Client: The target is an ATPase from Actinomycetes, possibly a single domain: MGTVAAIGTRTGVCGLALAGVDVLVAEDPDAVRRAWRTLPATVALVLLTPEAAEALGDAVTAPATDRPLTVVLPS

The starting binder is a nanobody: QWQLVESGGGLVQAGGSLRLSCTASGFDSSTNVMGWYRQTAGNEREWVAFIAPDGTAKYADSVKGRFTISRDNAKNTVYLQMNSLKPEDTAVYYCAAFDLEALRLSWGQGTPVTVSS

Folding the sequences together gives this model.
């Protein structure tokens, strides 16, 4: 079970050599929202491409105790 | 070069406490997600805790309530306060930083912790 996941375009997340990172490729906003909803409860940190962060919005990505930490990947 | 150096490990009896330190160099730890992992022989590294730039922390269920991650930004240092230690906490503890440029975790060399009964 990975504790770090990444959501975004293939080109934004495909270079993954990270141990324990689960990559969820999502190329459009609906795919991003589905990926977000499917995250396992074990995920503590989510890395987002800028487009994925925009699709989710502040209401979903704002810090909260019932959500994983989110970080926007550099473009 | 990003460097992480752990210290503070050692031998302690069950029920005891240790405080691990991780000093970062080559980057500013305060703007990164920092964390701790641990590893026992023959197993993959197990996540223990993360701390975000805004200070929000997350913990693995196995350590919640006993371990506290914190940082001292003036010293570019992250801490893991480990209380109520159990033999099951015996492991090599690694500091981790997520390198967003390389899309990988950067690791220190580890500090061993042994909890005896």
């Amino acid at each position: 079970m990975g504790t770090v996941a990444a959501i975004g375009t293939r080109t934004g997340v495909c270079g993954l050599a990270l141990a324990g990172v689960d990559v969820l490729v999502a190329e459009d906003p609906d795919a991003v929202r589905r990926a977000w909803r499917t995250l396992p409860a074990t995920v503590a940190l989510v890395l987002l491409t800028p487009e994925a962060a925009e699709a989710l919005g502040d209401a979903v990505t704002a810090p909260a105790t019932d959500r994983p930490l989110t970080v926007v990947l550099p473009s | 070069q990003w460097q992480l150096v752990e210290s503070g490990g050692g031998l302690v009896q069950a029920g005891g406490s240790l405080r691990l330190s991780c000093t970062a160099s080559g980057f500013d730890s305060s703007t990164n997600v920092m964390g701790w992992y641990r590893q026992t022989a023959g197993n993959e590294r197990e996540w223990v805790a993360f701390i975000a730039p805004d200070g929000t922390a997350k913990y693995a269920d196995s350590v919640k309530g006993r371990f506290t991650i914190s940082r001292d930004n003036a010293k570019n240092t992250v801490y893991l306060q480990m209380n109520s230690l159990k033999p099951e906490d015996t492991a090599v503890y690694y500091c981790a930083a997520f390198d967003l440029e390389a899309l990988r975790l950067s690791w220190g060399q580890g500090t061993p912790v042994t909890v005896s009964s």

How does it sit?

Consultant: All structures and binding effects here are computed, not measured. Numbering is sequential along each chain.

The binder's Val33, Trp47 and Phe50 cover a mostly nonpolar target patch of Thr3, Val4, Ala44, Leu45 and Val71. In CDR2, Thr56 and Lys58 meet target Leu69, and Lys58 hydrogen-bonds to the neighboring loop. CDR3's Phe98, Leu100 and Leu103 lie against target Leu16, Leu47, Leu73 and Pro74. Each mutant is made from, and compared with, the best design so far: the template.

Client: Phe50 contacts target Val4, Ala44 and Leu45, while Lys58 bonds to the backbone of target Thr65 and Arg67. Would F50I with K58E strengthen binding?

Consultant: No, predicted binding weakens greatly, and no reliable pose emerges. Losing the ring and pointing an acid toward backbone carbonyls could both hurt.

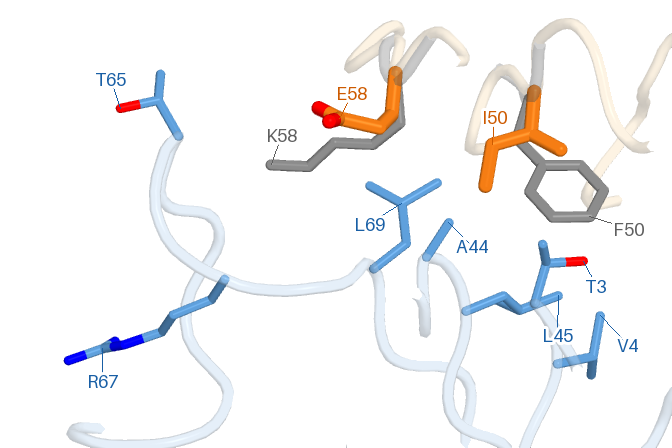
F50I and K58E overlaid on the template's pose near target Leu45 and Arg67, with old side chains gray, new ones orange and target residues blue. In every panel, a dashed line is a polar contact in that particular model; the text follows the consensus of the predictions, so the two can differ.

Client: At those same contacts, does F50L with K58S disrupt association?

Consultant: Yes, modelled association suffers, and the pose is uncertain. Leucine may cover less of the patch, and serine may not reach the loop.

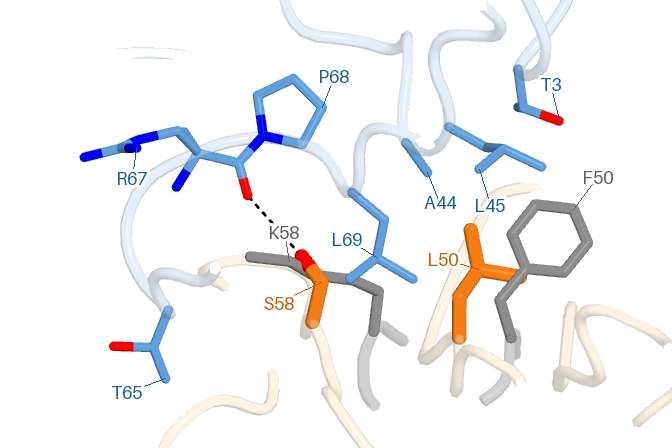
F50L and K58S near target Leu45, Thr65 and Arg67.

Client: Val33 rests on target Leu45 and Val71; Asp54 grazes target Pro63. Real talk, is V33A with D54F bad news?

Consultant: Yes, predicted binding suffers, with no dependable pose. Alanine may leave a hydrophobic gap, though the added phenylalanine could also be responsible.

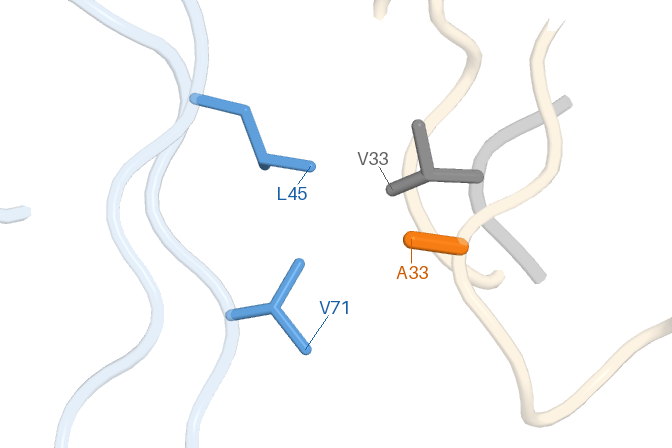
V33A beside target Leu45 and Val71.

Client: Thr56 touches target Leu69, and Leu103 target Leu16. Would T56M with L103V bind more strongly?

Consultant: No, expected binding stays about the same. Met56 adds target Pro63, Ala64 and Thr65, and Val103 still meets Leu16. The broader contact brings no net gain, so the template stays.

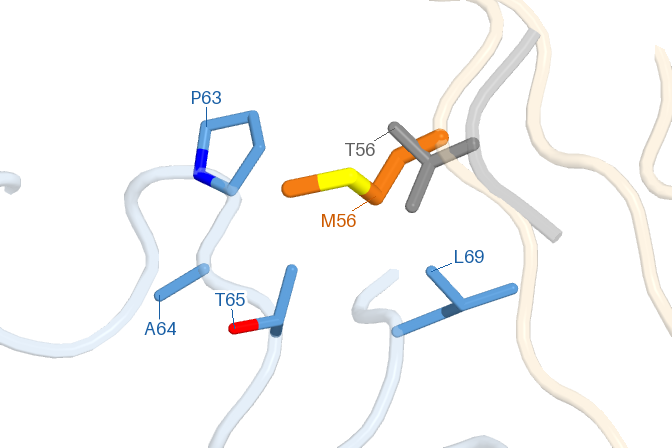
T56M among target Pro63, Ala64, Thr65 and Leu69.

Client: Lys58 holds the target loop, and Leu100 meets target Leu47, Leu73 and Pro74. Does K58I with L100M disrupt association?

Consultant: Yes, computed association weakens, and placement becomes unclear. Isoleucine cannot make lysine's side-chain hydrogen bonds, a plausible cause, though methionine's share is unknown.

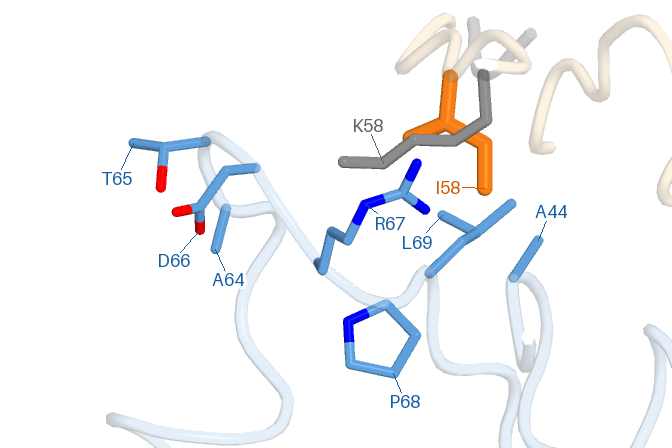
K58I beside target Thr65, Arg67 and Leu69.

Client: Ala52 just brushes target Leu69. Is A52F bad news?

Consultant: Yes, predicted binding drops sharply. There is no trustworthy pose, but this lone substitution suggests too little room for a ring.

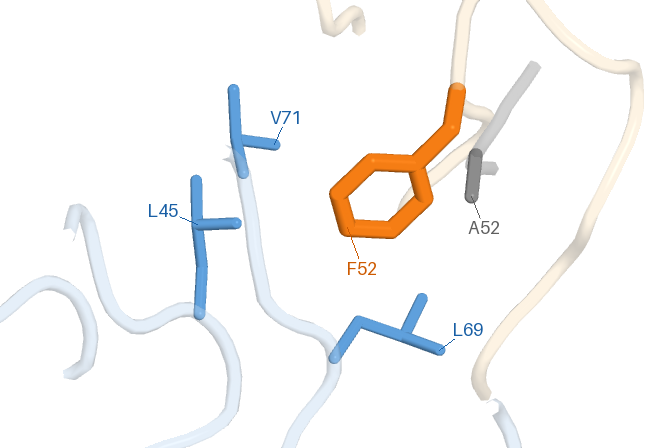
A52F near target Leu45, Leu69 and Val71.

Client: Phe98 leans on target Leu47, while Ala102 has no lasting contact. Would F98L with A102Y strengthen binding?

Consultant: Yes, modelled binding strengthens, and this becomes the template. Leu98 keeps the Leu47 contact, Tyr102 finds no steady partner, and binder Tyr37 gains a hydrogen bond to target Thr3. The smaller leucine may let the framework settle, but neither substitution is isolated.

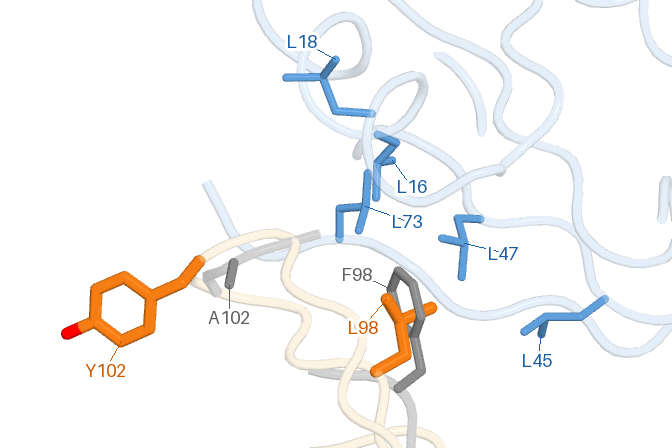
F98L and A102Y with target Leu16, Leu47 and Leu73.

Client: Phe50 covers its nonpolar patch, and Thr56 now touches target Pro63 and Leu69. Does F50N with T56Q disrupt association?

Consultant: Yes, severely, in the prediction, leaving no credible pose. Small, polar asparagine probably suits that patch poorly, though glutamine may contribute.

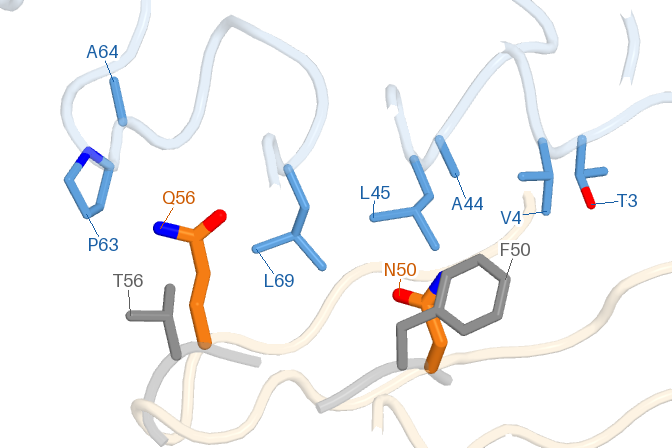
F50N and T56Q near target Val4, Leu45 and Leu69.

Client: With Phe50 on that patch and Ala52 now against target Leu69, is F50Y with A52P bad news?

Consultant: Yes, expected binding suffers badly, and the pose is unresolved. The tyrosine hydroxyl may be costly to bury, or proline may distort CDR2.

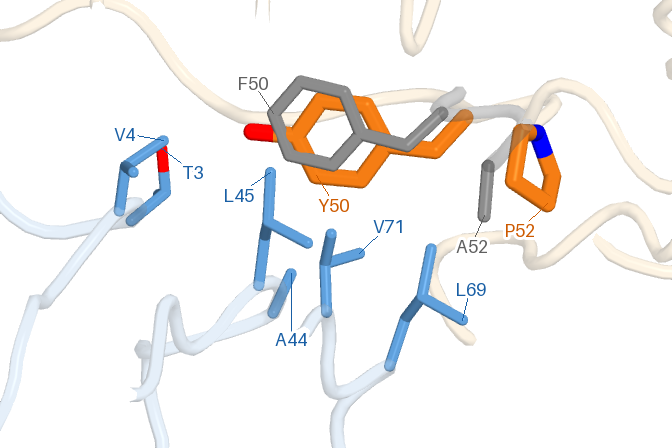
F50Y and A52P near target Ala44, Leu45 and Leu69.

Client: Glu101 skims target Pro74. Would E101Y make binding stronger?

Consultant: Yes, predicted binding improves, and E101Y joins the template. Tyr101 also only skims Pro74, so the contacts don't explain the gain.

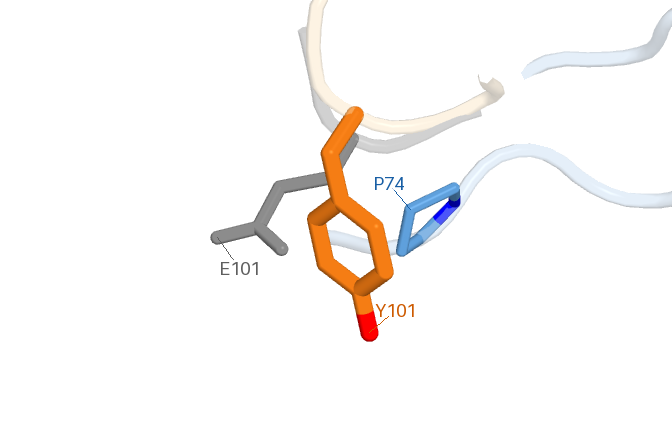
E101Y beside target Pro74.

Client: Lys58 bonds to the loop backbone and lies along target Arg67, Pro68 and Leu69; Tyr101 borders target Pro74. Does K58Y with Y101R disrupt association?

Consultant: Yes, modelled association falls steeply, without a reliable pose. Tyrosine may be too bulky beside the loop, and the helpful Tyr101 is also gone.

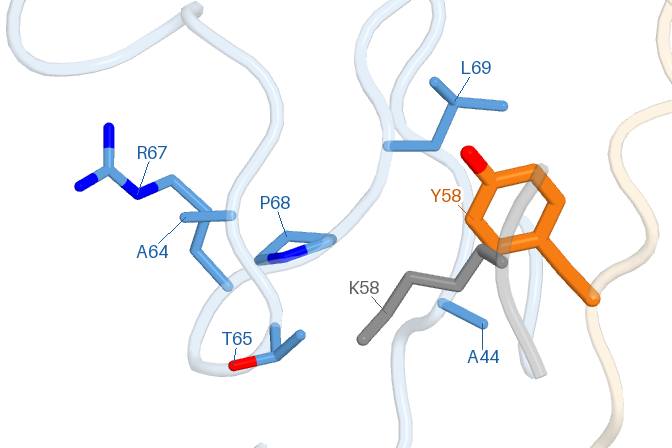
K58Y near target Arg67, Pro68 and Leu69.

Client: Thr56 contacts target Pro63 and Leu69, and Tyr102 has no steady partner. Frankly, is T56R with Y102A bad news?

Consultant: No, good news: predicted binding rises, and both enter the template. Arg56 keeps Leu69 and hydrogen-bonds to target Thr70's backbone, while binder Ala52 eases off Leu69. Arginine's reach to the strand plausibly helps, though its effect isn't separated from Y102A.

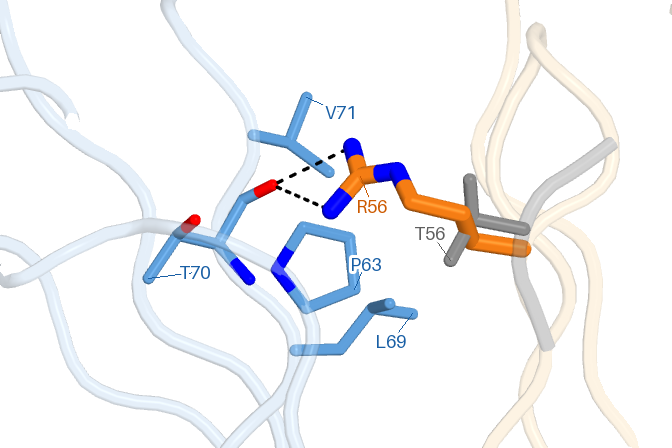
T56R beside target Leu69 and Thr70.

Client: Given Arg56's hold on target Leu69 and Thr70, would R56N strengthen binding?

Consultant: No, computed binding weakens instead. Asn56 touches only target Pro63. Binder Leu100 loses target Val71, although Phe50 gains target Thr3 and Leu103 gains target Gly15. Asparagine seems too short for the backbone bond.

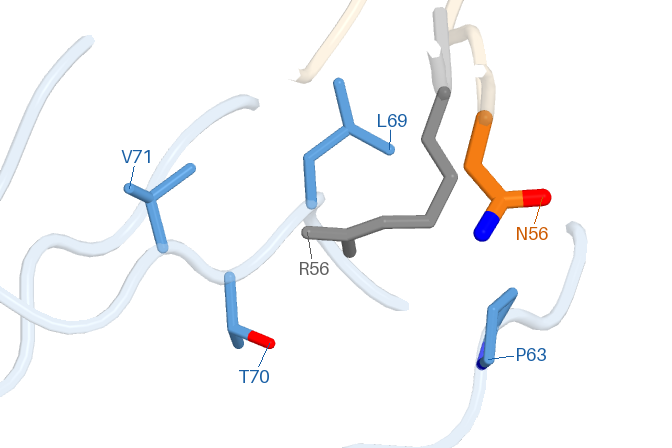
R56N with target Pro63, Leu69 and Thr70.

Client: Ala52 lightly touches target Leu69 and Val71. Does A52S disrupt association?

Consultant: No, predicted association is essentially unaffected, and the template stays. Serine makes the same faint contacts, though binder Lys58 loses target Pro68. A small side chain apparently fits.

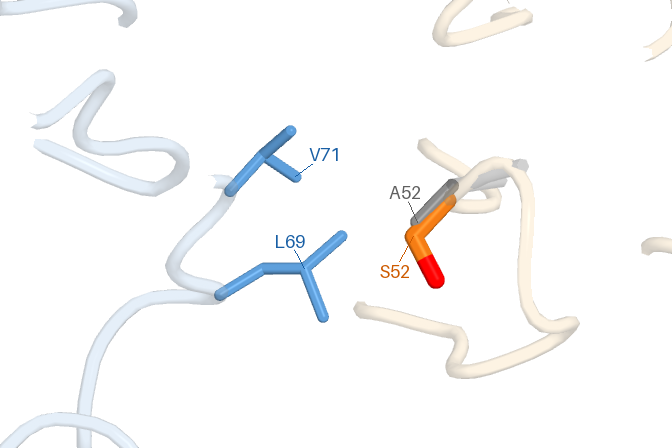
A52S beside target Leu69 and Val71.

Client: Val33 sits on target Leu45 and Val71, and Tyr101 now rests on target Pro74. Is V33Y with Y101I bad news?

Consultant: Yes, modelled binding suffers greatly, with no convincing placement. Tyrosine may overfill valine's space, and losing the ring at 101 may add to the cost.

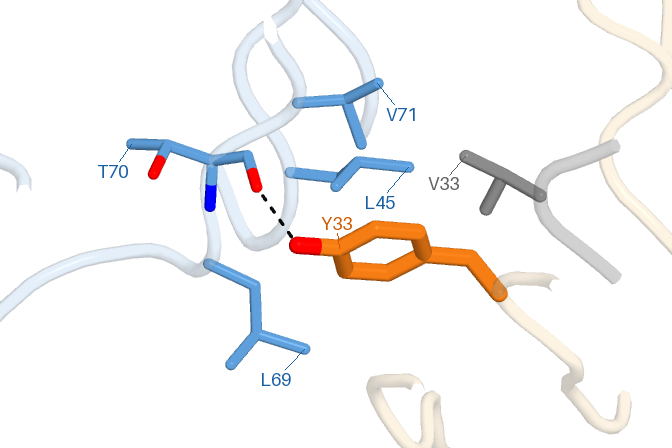
V33Y near target Leu45 and Val71.

Client: Asn32 has no stable contact. Lys58 now meets target Ala44, Pro68 and Leu69 and bonds to Arg67's backbone. Would N32S with K58H strengthen binding?

Consultant: Yes, binding is predicted to strengthen, making this the template. His58 preserves those contacts, and Ser32 remains unengaged. Binder Tyr37 settles against target Thr3 and binder Lys64 bonds to target Thr65's backbone, while Leu100 loses target Leu73. Compact histidine may let the framework approach, though Ser32 could act indirectly.

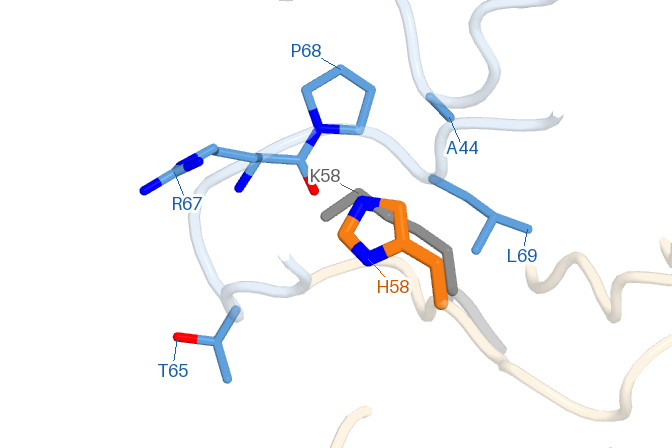
K58H among target Ala44, Arg67, Pro68 and Leu69.

Client: His58 holds that site, and Leu105 grazes target Ala19. Does H58E with L105V disrupt association?

Consultant: Yes, expected association weakens. Val105 nestles against Ala19, but Glu58 hardly reaches target Arg67 and Leu69. The two framework contacts just gained disappear, and Leu100 loses target Pro74. Glutamate's inability to donate a hydrogen bond probably matters.

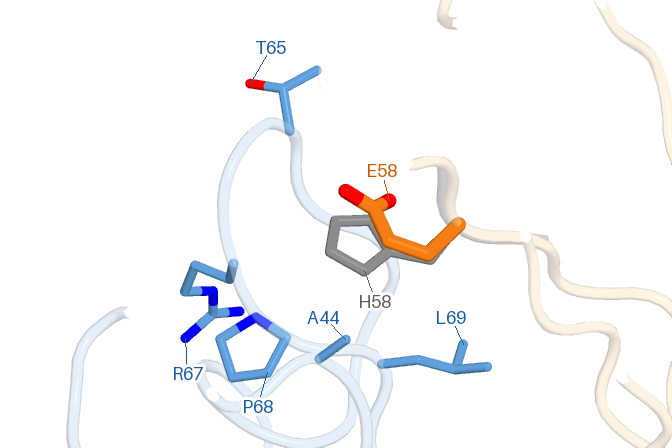
H58E near target Arg67 and Leu69.

Client: With His58 on the loop and Tyr101 on target Pro74, is H58R with Y101E bad news?

Consultant: Yes, predicted binding suffers. Arg58 retains the bond to target Arg67 and contact with Leu69, but loses Ala44 and Pro68. Glu101 only brushes Pro74, and the same framework contacts vanish, though binder Ala52 gains Leu69. Reversing the favorable E101Y may explain part of the drop.

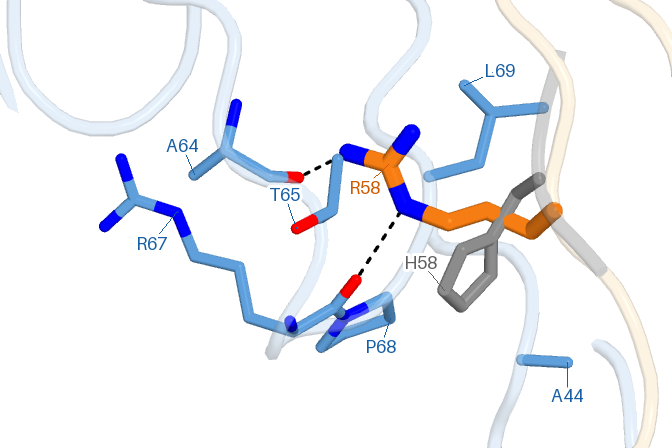
H58R near target Ala44, Arg67 and Leu69.

Client: Ala52 skims target Leu69 and Val71, and His58 bonds to target Arg67. Would A52S with H58N strengthen binding?

Consultant: No, modelled binding stays about level, so the template stands. Ser52 keeps the faint contacts. Asn58 touches Leu69 and bonds to target Ala44's backbone instead, while binder Tyr37 loses its packing against target Thr3. One backbone bond may stand in for another.

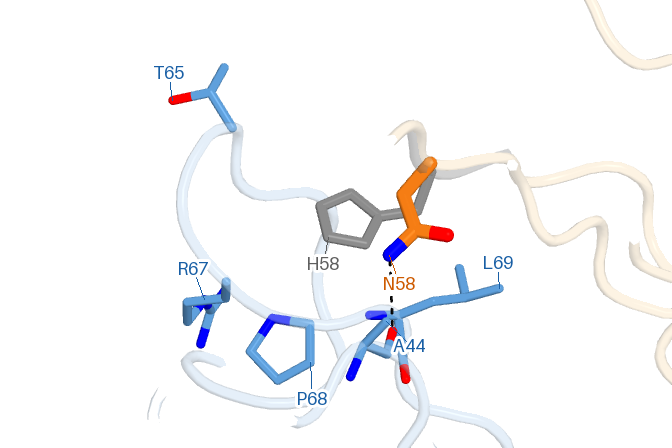
H58N beside target Ala44 and Leu69.

Client: Which design ranks best overall?

Consultant: The one carrying N32S, T56R, K58H, F98L and E101Y: QWQLVESGGGLVQAGGSLRLSCTASGFDSSTSVMGWYRQTAGNEREWVAFIAPDGRAHYADSVKGRFTISRDNAKNTVYLQMNSLKPEDTAVYYCAALDLYALRLSWGQGTPVTVSS

Its predicted binding is far better than the start's, and its interface is modelled with confidence.

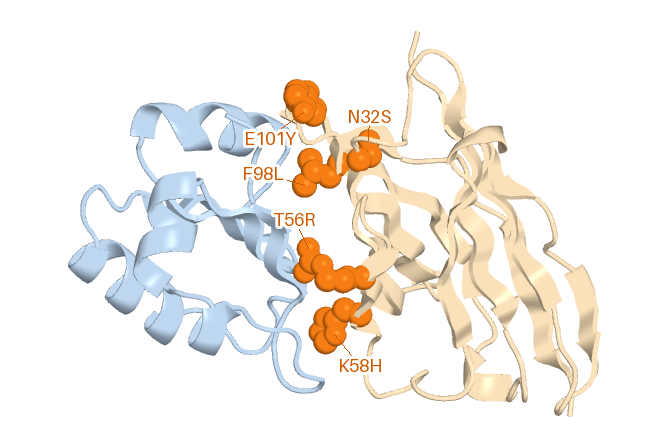
The final complex, with the target pale blue, the binder pale orange and side chains differing from the start as orange spheres.

Client: What does this target want from a binder?

Consultant: The predictions favor hydrophobic cover: binder Val33, Trp47 and Phe50 around target Ala44 and Leu45, and leucines at 98, 100 and 103 against target Leu47, Val71 and Leu16. Tyrosine beats glutamate at binder position 101, beside target Pro74.

They also favor hydrogen-bond donors that reach the target's backbone: arginine at 56 for Thr70, and histidine at 58 for Arg67, with asparagine at 58 a plausible alternative. Framework Tyr37 and Lys64 add bonds to target Thr3 and Thr65.

Keep binder position 52 small, and avoid shortening Arg56 to asparagine. Replacing Phe50 or Val33, or putting glutamate, serine, isoleucine, tyrosine or arginine at 58, is also disfavored, though that evidence comes entirely from paired substitutions.